Designing a minibinder against a GSKIP domain-containing protein

The target was a GSKIP domain-containing protein from Schizosaccharomyces.

Target sequence: MSNQQYQIELENAYCEFRNGLKEMSKKEDYLKVVTNEQVEATLAWENGEWVWEEQQGEGEEVELKKRFPTCESALLTMSPSFQRWFHNQLASRLSSLAQ

Starting binder: GPPITVKRFKVKNAAELKEVLREIFKENGKLLEDVIKPSEVRYLVDYLRKNGDPLVIITKDGTIYEIVVPN

Backbone model:
């Protein structure tokens, strides 16, 4: 993925998902998130995948770094509150578009 | 008032949910591909199966679609 396309992906993810999180920041090369569960993490594109890395690991480690095909799949897997928010958004969108 | 139509569907997987959604949006003049991504369809199946709640869609003519994924 080109750097320009990556910057577009970061911006799109920020705009689309920020309201399902306690905090979300678009940084130069990654997204910083705080979930409503108070989990602090980063999301960045690396070698064809989105990498979720938790900031508050107990100093362990390697398994705090998980890979996902999409930004939303990372958020849906790692944050139950985001999962609930995303479902509500999707259900509302389907009803609105069926109008 | 106008009559209310309720249509209820049981679907077991993403392929079945996709076909029900396709018919709903076709009847409302929209292509499913313009409305929802394949990953979102798979997400809905997993969510509905896990939580047991129906997906409820109300169309412009007042038809209520209730879609469930059995456990």

All structures and outcomes described here were computed predictions, and none was tested by experiment.

The first variant introduced Val35→Tyr and Ile57→Leu into the starting binder, and the pair was predicted to be helpful. Binder Val35, in a loop, had rested against target Leu97; the tyrosine instead met target Ser96 and made a backbone hydrogen bond to Arg93. On the binder's second strand, Leu57 kept the contact with target Leu94 and added Leu97. Either mutation could have supplied the gain. This variant became the baseline, the best design so far and the parent of subsequent variants.

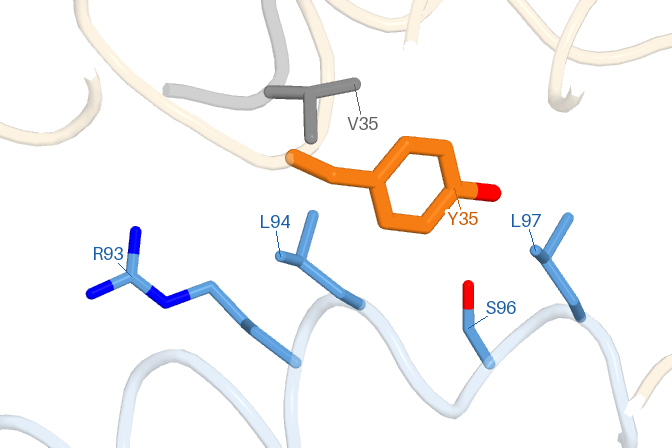
Val35→Tyr, with the old side chain in gray, the new one in orange, and target Arg93, Leu94, Ser96 and Leu97 in blue. The close-ups each come from a single predicted structure, whose polar contacts are dashed; the discussion ignores those that don't recur across predictions.

Variant 2 combined Phe25→Ala with Ile58→Pro, and the prediction was that this helped. In the binder's first helix, Ala25 kept the phenylalanine's contact with target Leu97 but gave up Leu94, which binder Leu21 now reached. Removing the ring may have let the helix settle differently. On the second strand, the backbone hydrogen bond from position 58 moved from target Ala98 to Gln99. Both mutations were carried forward.

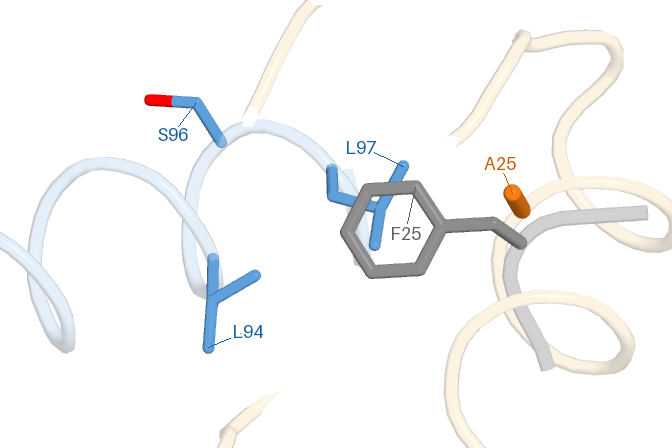
Phe25→Ala beside target Leu94, Ser96 and Leu97.

Ile36→Leu, Leu44→Ile and Thr59→Asn came together in variant 3 and were predicted to be helpful. Binder loop residue 36 kept target Leu94 but released Leu90, while Ile44, in the second helix, settled against Leu90, which the old leucine had only grazed. Strand residue 59 drew back from target Ala98. Elsewhere, binder Lys37 formed a salt bridge with target Glu16, and binder Tyr43 a hydrogen bond with target His87. The credit could not be divided, and all three mutations entered the baseline.

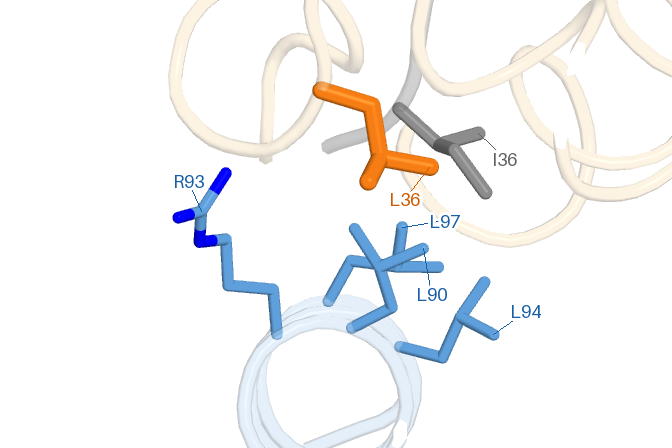
Ile36→Leu among target Leu90, Arg93, Leu94 and Leu97.

Variant 4, Asn59→Met alone, was predicted to be harmful. The methionine lay against target Ala98, which the asparagine had scarcely reached, but binder Leu57 lost Ala98 and binder Lys60 lost its packing against target Gln99. The longer side chain seemed to gain contact at its neighbors' expense, and it was not kept.

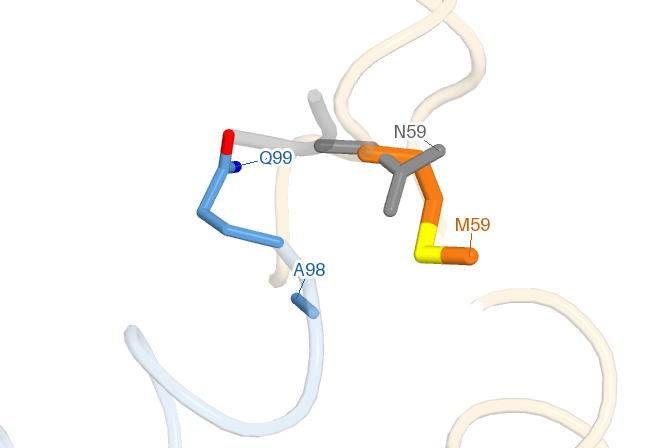
Asn59→Met near target Ala98 and Gln99.

In variant 5, Leu57→Val was predicted to be harmless, with no real change either way. The shorter side chain only brushed target Leu94 and Ala98, where the leucine had packed, suggesting that close packing from this strand position was dispensable. The baseline retained leucine.

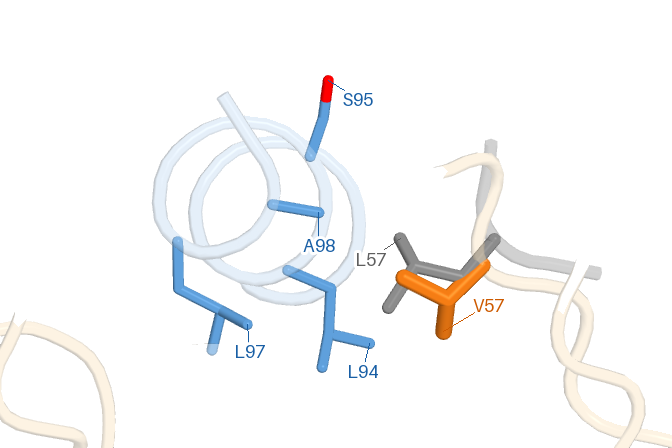
Leu57→Val facing target Leu94, Ser95, Leu97 and Ala98.

Variant 6 carried Ile24→Phe, Asn59→Tyr and Lys60→Leu, a set predicted to be harmful. In the first helix, Phe24 touched target Leu97 and Ala98 just as isoleucine had, while Tyr59 found no lasting partner. Loop residue 60 lost its backbone hydrogen bond with target Ala98 and most of its contact with Gln99. Binder Leu21, Ala25 and Asn28 also lost packing, so the added bulk may have unsettled the first helix. The baseline stood.

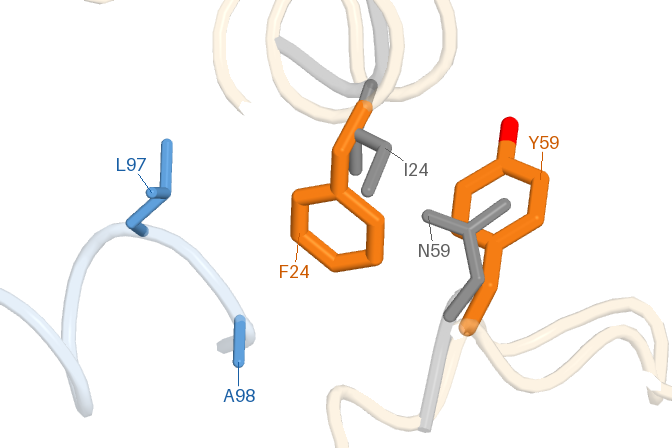
Ile24→Phe and Asn59→Tyr with target Leu97 and Ala98, the old binder laid onto the new pose.

For variant 7, Lys10→Val and Pro70→Ala, the predicted effect was very harmful. Neither position, one in the binder's first strand and the other in its terminal loop, had a steady contact with the target before or after. The hydrogen bond from binder Tyr43 to target His87 disappeared, but the contacts did not readily explain so large a setback. Both mutations were dropped.

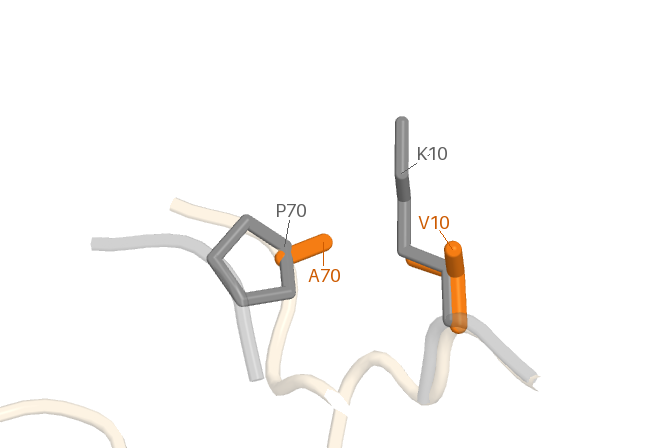
Lys10→Val and Pro70→Ala, with the old binder laid onto the new pose and no target residue near enough to draw.

Asn59→Asp, the only mutation in variant 8, was predicted to be very harmful. Like the asparagine, the aspartate only skimmed the target's end, yet binder Lys37 lost its salt bridge to target Glu16 and binder Tyr43 its hydrogen bond to target His87. Since the two side chains are nearly the same shape, the new negative charge was the likely cause, perhaps by shifting the binder's placement. Asparagine stayed.

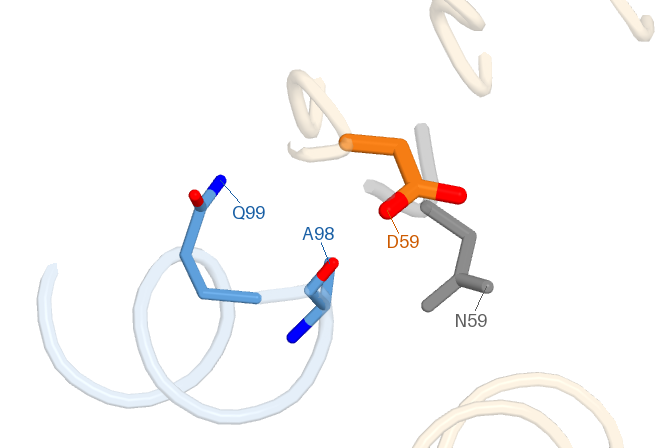
Asn59→Asp next to target Ala98 and Gln99.

Variant 9 brought Leu36→Ala, Tyr47→His and Pro58→Asp, together predicted to be strongly harmful. Ala36 hardly reached target Leu94, whereas His47, in the second helix, preserved the contact with target His87. Asp58, like the proline, made only glancing contact, and nearby binder Lys60 lost its backbone bond to target Ala98. Lost hydrophobic packing and a new charge on the strand were both plausible causes. None of the three was retained.

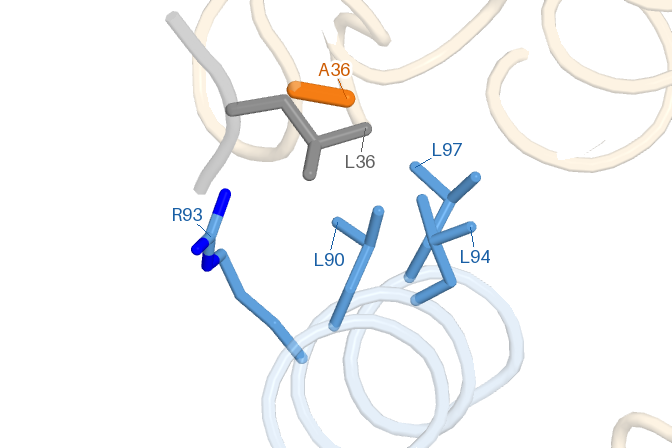
Leu36→Ala opposite target Leu90, Arg93, Leu94 and Leu97.

With Asn28→Gln and Leu36→His, variant 10 was predicted to suffer severe harm. In the baseline, Asn28 of the first helix had touched target Ala98 and Gln99, and binder Leu36 had touched target Leu94. The variant could not be placed reliably on the target, so its contacts were unknown. A polar histidine might suit this leucine-rich surface poorly, though its effect was not isolated. The baseline was unchanged.

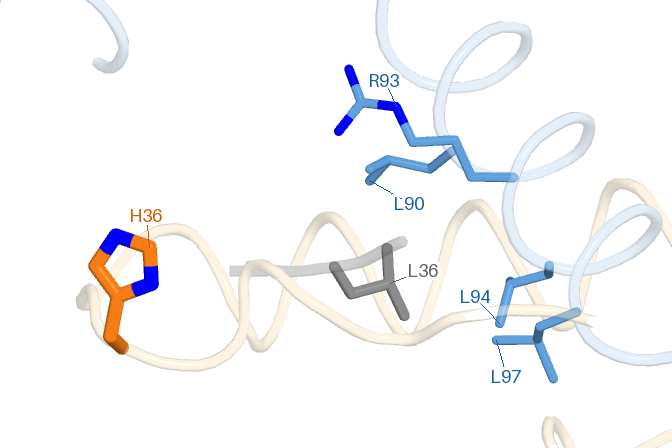
Leu36→His with target Leu90, Arg93, Leu94 and Leu97, the variant laid onto the earlier design's pose.

Variant 11 paired Lys30→Met with Glu40→Val and was predicted to be very harmful. Loop residue Met30 still lay against target Leu97 but could not reproduce the lysine's hydrogen bonds to the backbone of target Ser96 and Gln99. In the second helix, Val40 kept target Leu90 and lost the salt bridge to Arg93. Giving up these polar interactions probably cost more than the nonpolar replacements returned, and the pair was discarded.

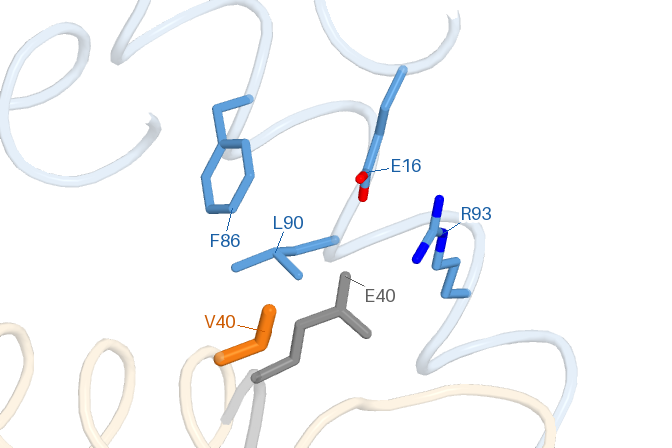
Glu40→Val with target Glu16, Phe86, Leu90 and Arg93.

Variant 12 made the single mutation Glu40→Tyr, which was predicted to be helpful. The glutamate had touched target Leu90 and paired with Arg93, but it also sat near the like charge of target Glu16. The tyrosine spread across target Phe86, Gln89, Leu90 and Arg93. Broader packing and relief of repulsion apparently outweighed the lost salt bridge. Binder Leu21 and Leu32 also gained contact with target Leu97, and binder Asn28 bonded to that leucine's backbone. This became the baseline.

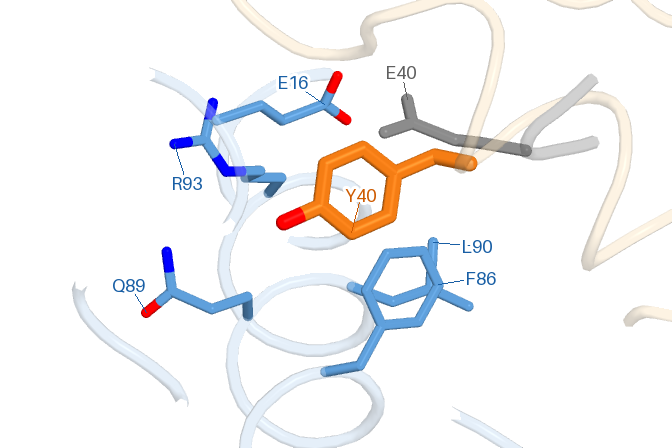
Glu40→Tyr amid target Glu16, Phe86, Gln89, Leu90 and Arg93.

Tyr35→Phe followed in variant 13, and the predicted harm was large. The binder's phenylalanine kept target Ser96 but lost the packing against Leu97 and the backbone hydrogen bond to Arg93. Only a hydroxyl group had been removed, which suggested that it helped to seat the ring against the target helix. Tyrosine was retained.

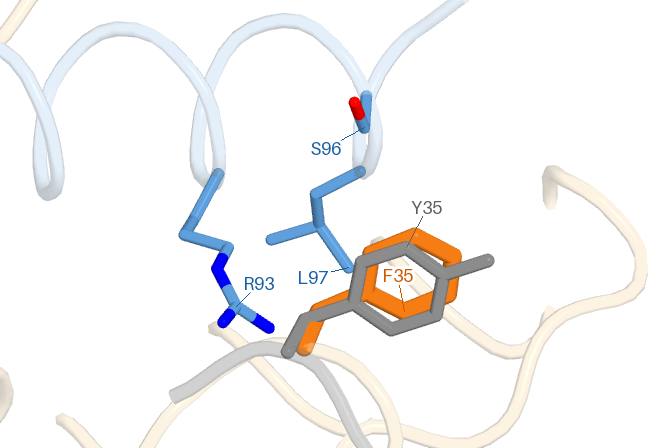
Tyr35→Phe alongside target Arg93, Ser96 and Leu97.

Variant 14 restored two starting residues through Tyr40→Glu and Asn59→Thr, a combination predicted to be very harmful. Glu40 regained the salt bridge with target Arg93 and kept Leu90, but surrendered Phe86 and Gln89. Thr59 moved closer to target Ala98. The outcome agreed with a preference for tyrosine at position 40, although the threonine may have contributed. Neither reversal was adopted.

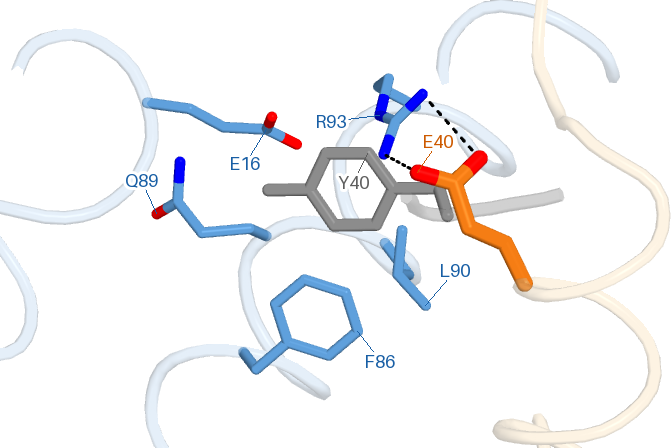
Tyr40→Glu with target Glu16, Phe86, Gln89, Leu90 and Arg93.

In variant 15, the adjacent loop mutations Tyr35→Asp and Leu36→Tyr were predicted to be strongly harmful. Asp35 formed a salt bridge with target Arg93 but lost the backbone hydrogen bond and the packing against target Ser96 and Leu97. Tyr36 leaned on target Arg93, as Leu36 did in this baseline. A charge pair again seemed a poor substitute for a well-placed tyrosine, and the baseline held.

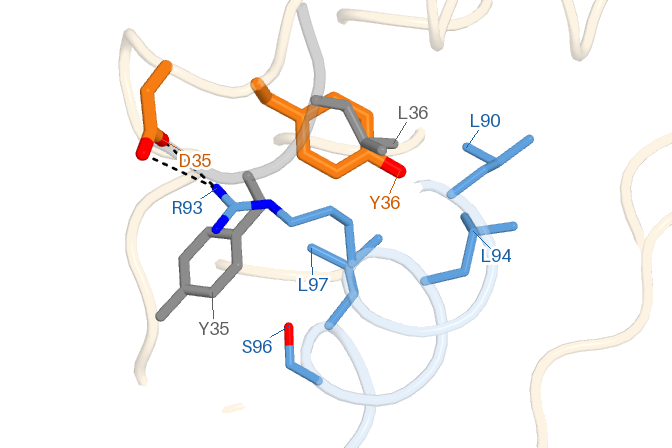
Leu36→Tyr and Tyr35→Asp near target Leu90, Arg93, Leu94, Ser96 and Leu97.

Asn28→Gln, Leu36→Gln and Leu55→Ile made up variant 16 and were predicted to be very harmful. Gln28, one carbon longer than asparagine, lost the hydrogen bond to the backbone of target Leu97 and the packing against Ala98 and Gln99. Gln36 let go of target Arg93, while strand residue 55 remained at the fringe of target Leu94. The first two mutations were therefore the likelier causes. All three were set aside.

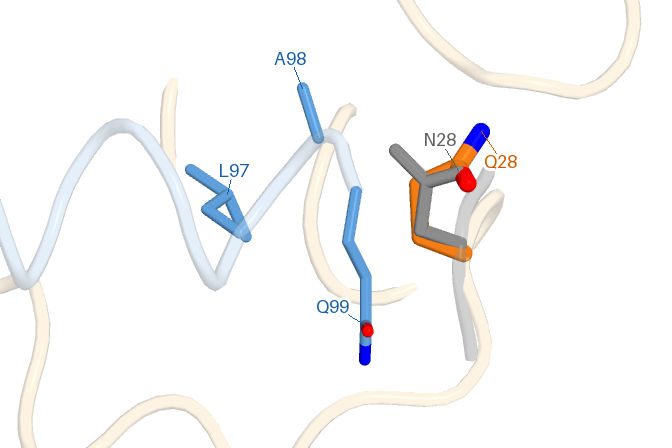
Asn28→Gln beside target Leu97, Ala98 and Gln99.

Variant 17 contained Asp34→Met, Tyr40→Phe and Tyr43→Gln, and its predicted effect was severely harmful. In the baseline, loop residue Asp34 had only grazed target Arg93, whereas binder Tyr43, a helical turn from Tyr40, had covered target Leu76, Phe86 and Leu90 and hydrogen bonded to His87. No dependable arrangement of the complex emerged for the variant, so blaming the lost ring at position 43 remained conjecture. The baseline was kept.

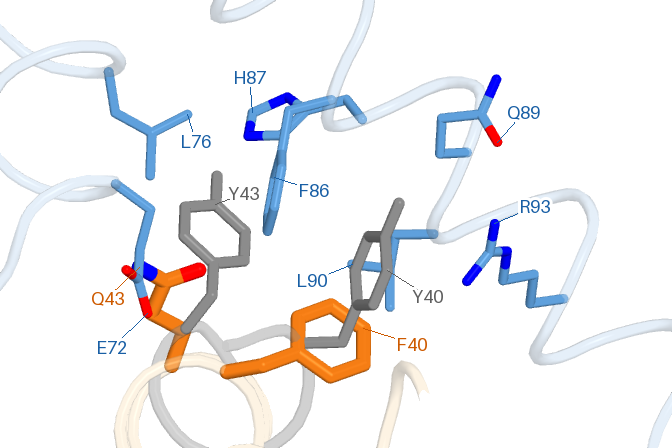
Tyr43→Gln and Tyr40→Phe with target residues including Leu76, Phe86, His87 and Leu90.

Variant 18 joined Lys37→Ile, Tyr40→Phe and Arg42→Lys, which were predicted to be very harmful. Loop residue 37 still touched target Glu16, and Phe40 kept the tyrosine's partners except target Gln89. In the second helix, Arg42 had lain against target Thr70 and formed a salt bridge with Glu72; lysine, despite its matching charge, did neither. Binder Ser39 also lost its hydrogen bond to target Glu16. Arginine's longer reach may have mattered, but no mutation was isolated and none was kept.

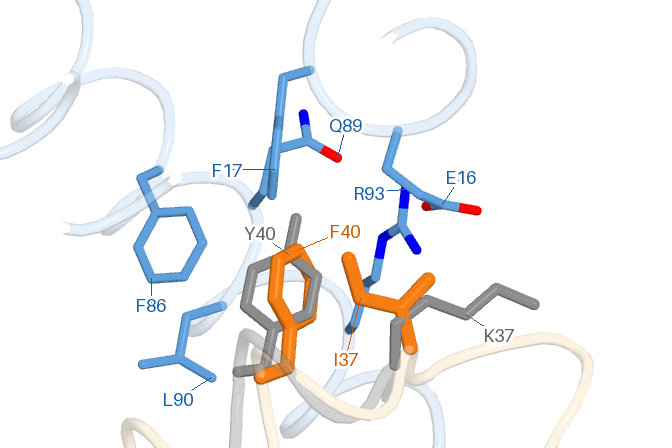
Tyr40→Phe and Lys37→Ile with target Glu16, Phe17, Phe86, Gln89, Leu90 and Arg93.

In variant 19, Tyr40→Val and Arg42→Leu were predicted to be harmful. Of the tyrosine's partners, the small valine retained only target Leu90, and Leu42 lost target Thr70 and Glu72. Reduced packing and a missing salt bridge plausibly accounted for the decline, though the contacts did not explain why it was milder than in variant 18. The baseline remained in place.

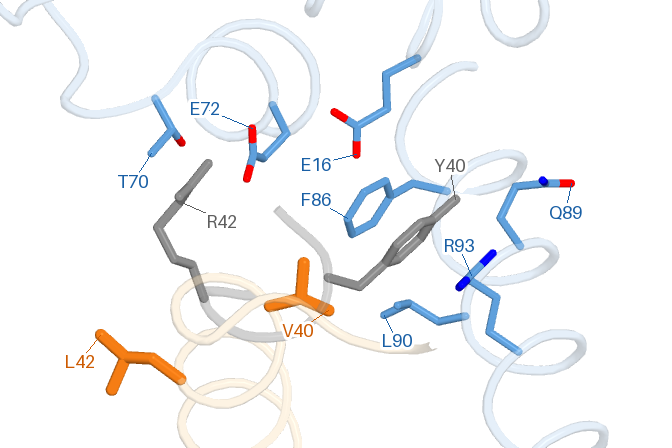
Tyr40→Val and Arg42→Leu with target Glu16, Thr70, Glu72, Phe86, Gln89, Leu90 and Arg93.

The best design overall was variant 12, predicted to be far better than the start, with a confidently modelled interface. It carried Phe25→Ala, Val35→Tyr, Ile36→Leu, Glu40→Tyr, Leu44→Ile, Ile57→Leu, Ile58→Pro and Thr59→Asn.

Final binder: GPPITVKRFKVKNAAELKEVLREIAKENGKLLEDYLKPSYVRYIVDYLRKNGDPLVLPNKDGTIYEIVVPN

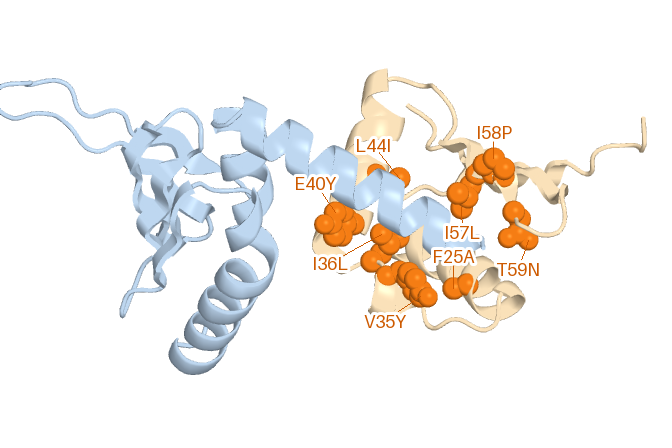
The final complex, with the target in pale blue, the binder in pale orange, and side chains that differ from the start as orange spheres.

The predictions favored a binder that covered the hydrophobic face of the target helix from Phe86 to Ala98, with polar anchors around it. The clearest preferences were for tyrosine at binder position 40, spanning target Phe86, Gln89, Leu90 and Arg93, and at binder position 35, where even phenylalanine fell far short. Binder Tyr43 and Ile44 added aromatic and aliphatic packing around target Leu90, while binder Leu21, Ala25 and Leu32 gathered around target Leu97. On the weaker evidence of combined mutations, the predictions also favored leucine at binder position 36, binder Asn28 and Lys30 as hydrogen bond donors to the target's terminal backbone, and binder Arg42 opposite target Glu72. Binder position 57 accepted leucine or valine.

The predictions disfavored a negative charge or a larger side chain at binder position 59, small or polar residues at 36, and trading either tyrosine at 35 or 40 for a salt bridge to target Arg93. They also argued against assuming that positions away from the interface, such as binder Lys10 and Pro70, were free to change.